Side-chain substitutions in a minibinder against a putative bacterial quinol monooxygenase

The starting design is a 76-residue helical minibinder that rests mainly by its third helix against a putative bacterial quinol monooxygenase. Every structure and outcome described here is computed, not measured.

Target sequence: MQEVFIVGEMQCAPDKIAEVETILTRLRAATRAEKGCIFYQFFEAENRPGVFATIEHWQNAEAEAAHWGTEHLREATSRLGPLLIGDMRLSRYNRTGGETGCI

Starting binder sequence: NKAREEALKESIKELKEILEELENSGKDSEQMRNYIRRIREKIELLESGNVTEEQQDSIKFFLMMVEFALEKIKAQ

Modelled complex:
């Protein structure tokens, strides 16, 4: 089964950061309880207030696909919509050769 | 492939339906015009046939956002 790695980026106005963080905190907790969620975390950009990244690691494609069907993602996405500037960007990555462990 | 192609067609259909509802809402604000512009851009991208899986995921996320925005507008 092939692992799935995702990096995302989103942006909000600086005065919306606390509200976005509240939504992301709830989303993170619920997502980490999903079967096959190995790693799921949000990060703030050091030099760009309101820019957030997500880094995700799923056991396989089936676990990642199931995540898209969850109520907690739908609810979080719906609440984030009016707060975000521009598009959510999502990129998929493969582990580079040779290494297969936690670093 | 065929499943991805069908998902593209469904996304286009959903975006066009939302666009029609926004245009028919009678509301005209800078935020509304921005949503309309972004929806049209995404429809063009999807119809181009040159959309990556990552771009499809971004658009799927965008769909969830605009559906909620539309629901809030209709509830006012």
């Amino acid at each position: 089964m092939q692992e799935v790695f995702i990096v995302g980026e989103m942006q909000c106005a600086p005065d919306k950061i606390a509200e976005v963080e509240t939504i992301l905190t709830r989303l993170r907790a619920a997502t980490r309880a999903e079967k096959g969620c190995i790693f799921y975390q949000f990060f703030e950009a050091e030099n760009r207030p309101g820019v957030f990244a997500t880094i995700e690691h799923w056991q396989n494609a089936e676990a990642e696909a199931a995540h898209w069907g969850t109520e907690h993602l739908r609810e979080a996405t719906s609440r984030l919509g009016p707060l975000l500037i521009g598009d959510m960007r999502l990129s998929r990555y493969n582990r580079t050769g040779g290494e297969t462990g936690c670093i | 492939n065929k499943a991805r192609e069908e998902a593209l067609k469904e996304s286009i259909k959903e975006l066009k339906e939302i666009l029609e509802e926004l245009e028919n809402s009678g509301k005209d604000s800078e935020q509304m015009r921005n949503y309309i512009r972004r929806i049209r851009e995404k429809i063009e991208l999807l119809e181009s046939g040159n959309v990556t899986e990552e771009q499809q995921d971004s658009i799927k996320f965008f769909l969830m956002m605009v559906e909620f925005a539309l629901e809030k507008i209709k509830a006012q």

Binder F61, M64, M65 and F68 lie along a helical stretch of the target running from W68 to P82. Binder E53, E54, D57 and S58 meet the target's M88–R92 segment, largely a strand, while R38 and K42 reach from helix 2 to pair with target loop residue D87. Each trial modifies the template, meaning the best design so far, and is compared with it. All substitutions are in the binder.

Trial 1. E53→S and F68→Y, both in helix 3, replace a salt bridge partner of target R92 and a ring lying against target S78 and P82. Introducing them leaves predicted affinity about unchanged, and neither is kept. The variant cannot be placed reliably on the target, so its contacts offer no explanation.

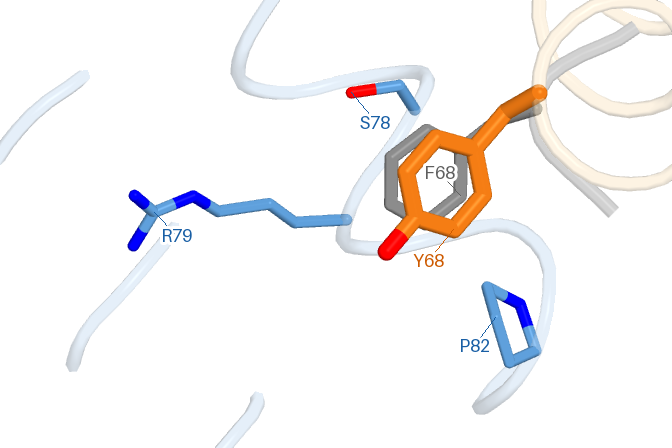
F68→Y near target S78, R79 and P82, with the old side chain in gray, the new one in orange and target residues in blue. Only one of the repeated predictions is pictured each time, with dashes for its possible hydrogen bonds; the description keeps to bonds found in a majority of the models.

Trial 2. E53→D shortens one acid paired with target R92, and D57→E lengthens the other, which also touches target W68 and L90. The complex is predicted to form about as readily, so the template stands. D53 loses hold of the target, while E57 keeps the salt bridge but approaches the like-charged target E64. One acid may be enough for R92.

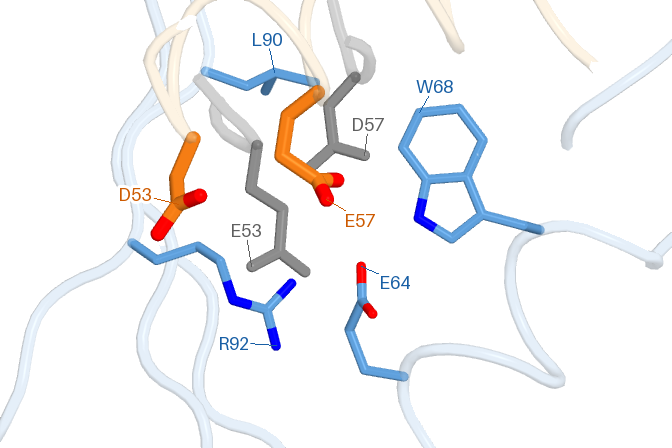
D57→E and E53→D with target E64, W68, L90 and R92.

Trial 3. E67→N neutralizes a helix 3 residue that only grazes target R74. Predicted binding is roughly equivalent to the template's, and the substitution is dropped. N67 makes no lasting contact, suggesting that this peripheral charge contributes little.

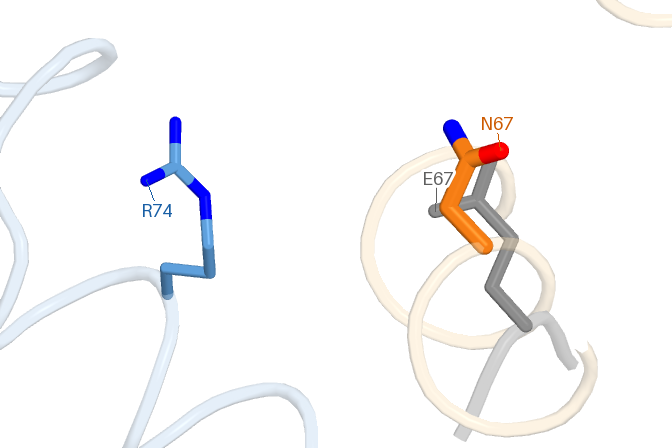
E67→N beside target R74.

Trial 4. R38→Y replaces the arginine that bonds to the target's G86 backbone and pairs with D87, and D57→N neutralizes a partner of target R92. The prediction points to a loss of affinity, and both are discarded. No dependable pose emerges. Neither new residue can form a salt bridge, a plausible cost, though their effects cannot be separated.

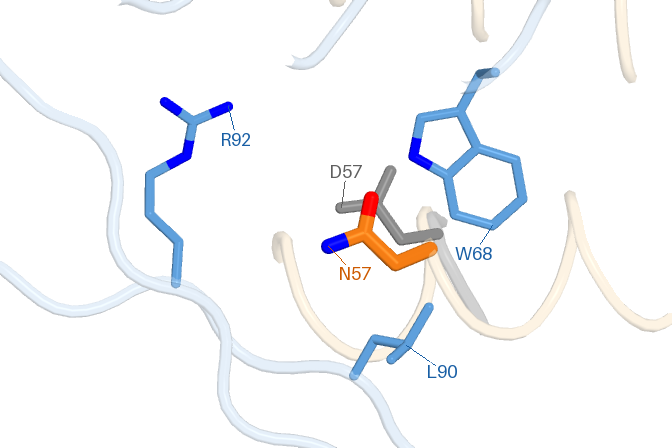
D57→N with target W68, L90 and R92.

Trial 5. F68→S exchanges the ring lying against target S78 and P82 for a small hydroxyl side chain. This increases predicted affinity, and the variant becomes the template. S68 still touches target S78 but no longer reaches P82. A small polar residue may suit this spot beside a target serine better than a bulky ring does.

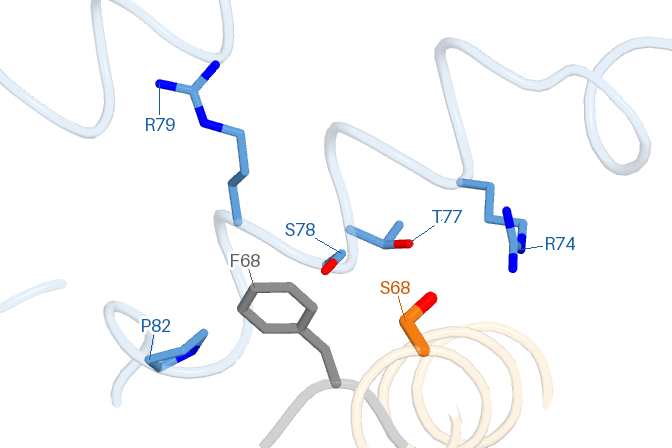
F68→S with target R74, T77, S78, R79 and P82.

Trial 6. E53→R reverses the charge of a residue that, in the current template, has no persistent target contact. K60→R replaces a lysine lying against target W68, near the like-charged R92. The complex is expected to form more readily, and both are carried forward. R60 stays on W68, where its flat guanidinium group may suit the indole ring, and is no longer noted near R92. R53 rests against R92 despite their shared charge, as arginines sometimes do. Either substitution could account for the gain.

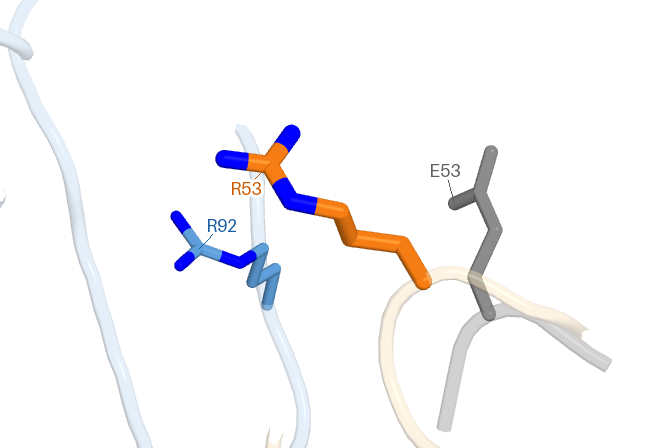
E53→R beside target R92.

Trial 7. E10→R in helix 1 and Q31→L in helix 2 alter residues that make no consistent contact with the target. Modelled binding is stronger than the template's, and both are retained. Neither new residue engages the target steadily in this trial, so the contacts do not explain the gain.

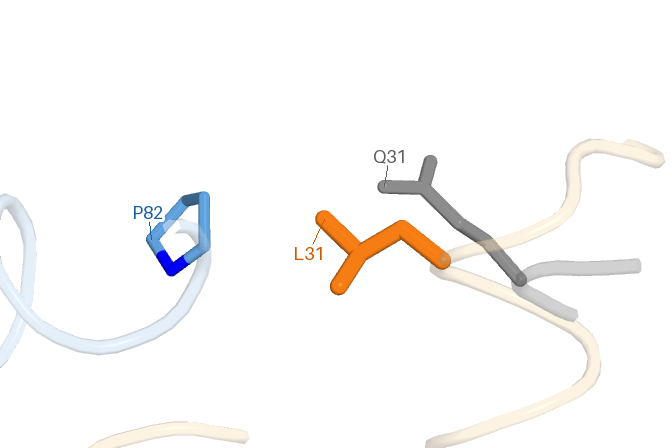
Q31→L near target P82.

Trial 8. R38→L replaces the arginine holding target G86 and D87, and R60→Y replaces the one against target W68. The calculation signals a large loss of affinity, and the template is unchanged. The binder's placement is uncertain. Leucine can make neither of R38's polar bonds, which, together with trial 4, suggests that the target loop prefers arginine, although R60→Y may share the responsibility.

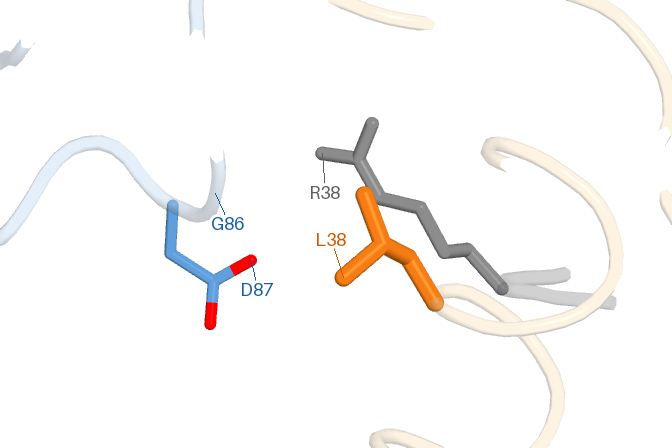
R38→L with target G86 and D87.

Trial 9. F61→L shrinks the central helix 3 residue that touches target W68, T77, L84 and M88, and K72→F replaces a lysine that just brushes target S78. Introducing the pair sharply decreases predicted affinity, so it is set aside. L61 keeps W68 and M88 and meets L90, but loses T77 and L84, while F72 finds no stable partner. Leucine probably fills this largely hydrophobic patch less well, though it is not tested alone.

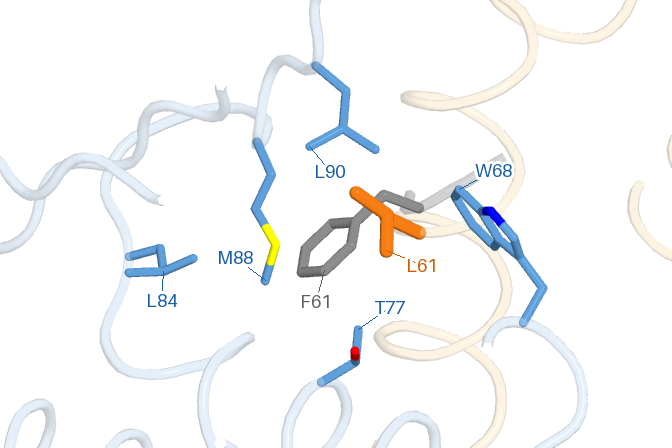
F61→L with target W68, T77, L84, M88 and L90.

Trial 10. E54→Y alters a residue lying along target L90 and S91, and D57→Y alters one that touches L90 and pairs with R92. The complex is predicted to form far less readily, and neither is adopted. Y54 hydrogen-bonds to target R89, and Y57 spreads over target I6, W68, L90 and R92, but the salt bridge is gone and binder R53 leaves R92. The added contact apparently cannot make up for removing two acids beside a positively charged strand.

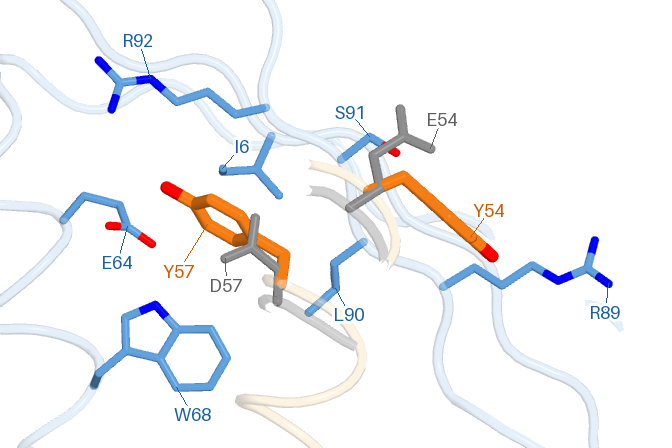
D57→Y and E54→Y with target I6, E64, W68, R89, L90, S91 and R92.

Trial 11. D57→L replaces the same partner of target R92, and S58→L replaces the serine that hydrogen-bonds to the backbone of target M88. Computed binding is much weaker than the template's, and the pair is dropped. The modelling settles on no clear pose. Leucine side chains can supply neither polar interaction, which may explain the loss.

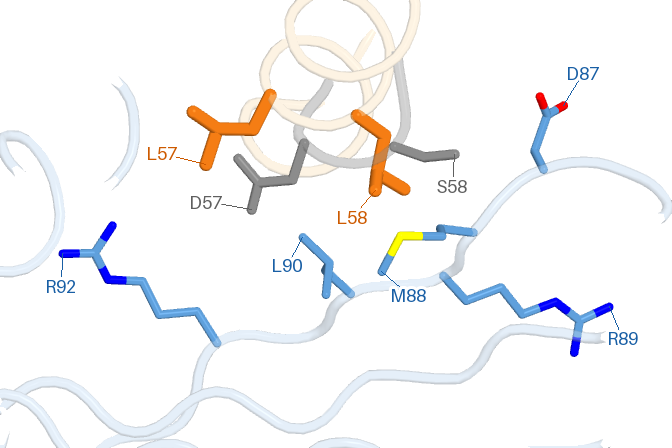
S58→L and D57→L with target D87, M88, R89, L90 and R92.

Trial 12. E54→L changes the residue along target L90 and S91, and K72→T shortens the lysine at the fringe of target S78. The forecast is a steep fall in affinity, so the template remains. With no trustworthy pose, the cause is unclear. Both positions also appear in earlier unfavorable pairs, but neither is ever changed alone.

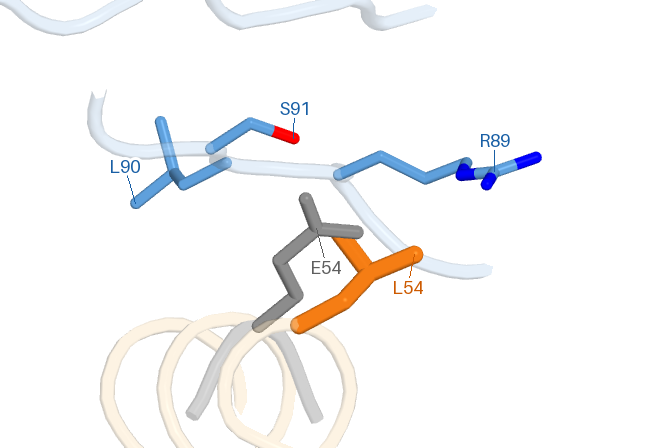
E54→L with target R89, L90 and S91.

Trial 13. D57→E lengthens the acid paired with target R92, and S58→L again removes the hydroxyl bonded to the target's M88 backbone. Together they greatly decrease predicted affinity and are not kept. The binding geometry is unresolved. Because D57→E is tolerated in trial 2, albeit in a different background, S58→L is the likelier cause: it loses a hydrogen bond and may crowd the target backbone.

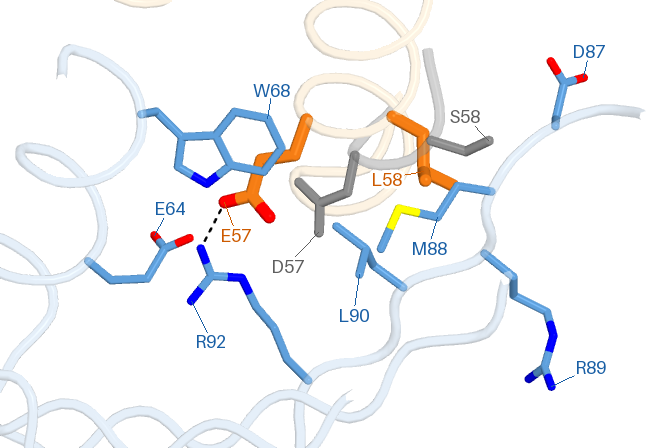
D57→E and S58→L with target E64, W68, D87, M88, R89, L90 and R92.

Trial 14. R60→Y changes the arginine against target W68, and M64→S truncates a methionine that spans target W68, L73, R74 and T77. The complex is expected to form much less readily, and both are discarded. No reliable arrangement is found. Serine probably leaves this mostly nonpolar surface uncovered, but R60→Y also features in the loss in trial 8 and may contribute.

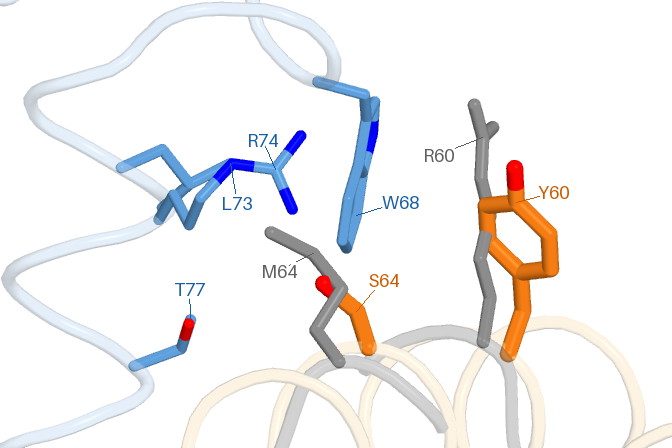
M64→S and R60→Y with target W68, L73, R74 and T77.

Trial 15. M64→L changes that same methionine, and M65→I changes its neighbor, which lies over target G81. Predicted binding is stronger than the template's, and both are carried forward. L64 keeps target W68, L73 and T77 but not R74, I65 stays over G81, and binder F61 loses touch with target L84. Branched, less flexible side chains may cover these surfaces at a lower entropic cost, though neither substitution can be credited alone.

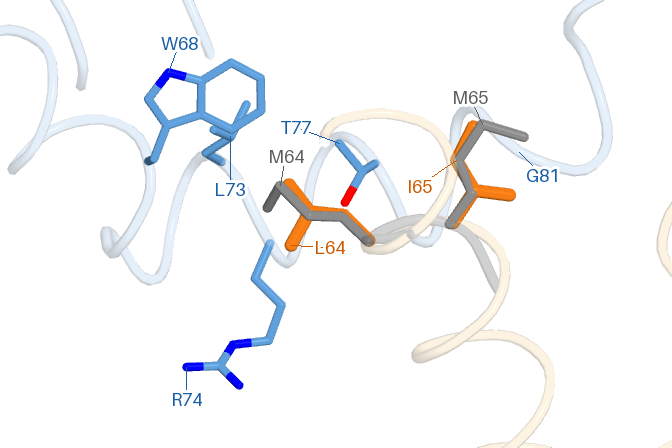
M64→L and M65→I with target W68, L73, R74, T77 and G81.

Trial 16. A3→E adds a charge near the start of helix 1, where the alanine has no regular target contact. The prediction indicates essentially no effect on affinity, and the template is retained. E3 also stays clear of the target, consistent with that result, although binder K72 gains a hydrogen bond to target S78.

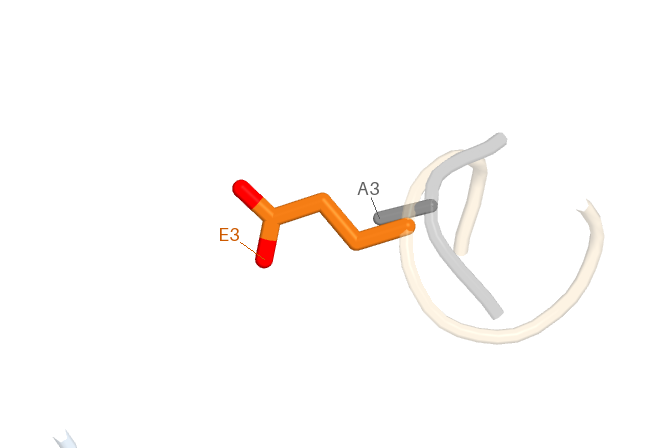
A3→E, with no target residue close enough to be drawn.

The best design overall is that of trial 15, carrying E10→R, Q31→L, E53→R, K60→R, M64→L, M65→I and F68→S. It is predicted to bind far better than the starting design, with a confidently modelled interface. In this final model, binder L31 touches target P82, and Y35 hydrogen-bonds to the backbone of target G81. Binder E54 hydrogen-bonds to target S91, and binder S68 and K72 both bond to target S78.

Final binder sequence: NKAREEALKRSIKELKEILEELENSGKDSELMRNYIRRIREKIELLESGNVTREQQDSIRFFLLIVESALEKIKAQ

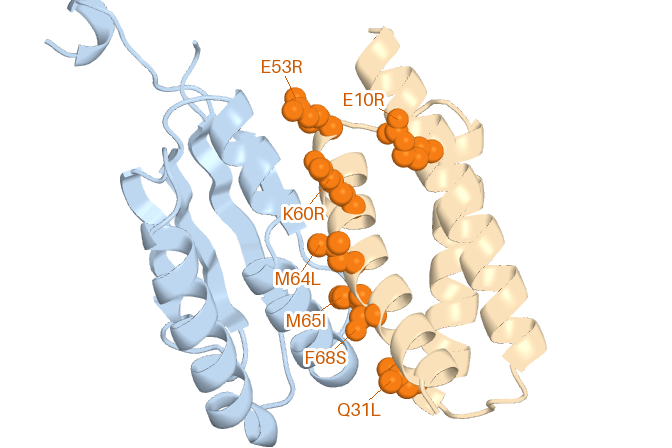
The whole final complex, with the target in pale blue, the binder in pale orange and side chains that differ from the start as orange spheres.

Against this target, the predictions favor a hydrophobic center with polar anchors around it. The center is phenylalanine at binder position 61 and leucine at 64, covering target W68, L73, T77 and M88, with isoleucine at 65 over target G81 and arginine at 60 against target W68. The anchors are the binder's basic residues at 38 and 42 for target D87, an acid at 57 for target R92, serine at 58 for the target's M88 backbone, and glutamate at 54 beside target S91. At binder position 68, serine is favored over phenylalanine, the only gain traced to a single substitution, and position 53 does not need an acid. The predictions disfavor hydrophobic or aromatic replacements for the anchors, smaller side chains at 61, serine at 64 and tyrosine at 60, although each of these cautions rests on paired substitutions.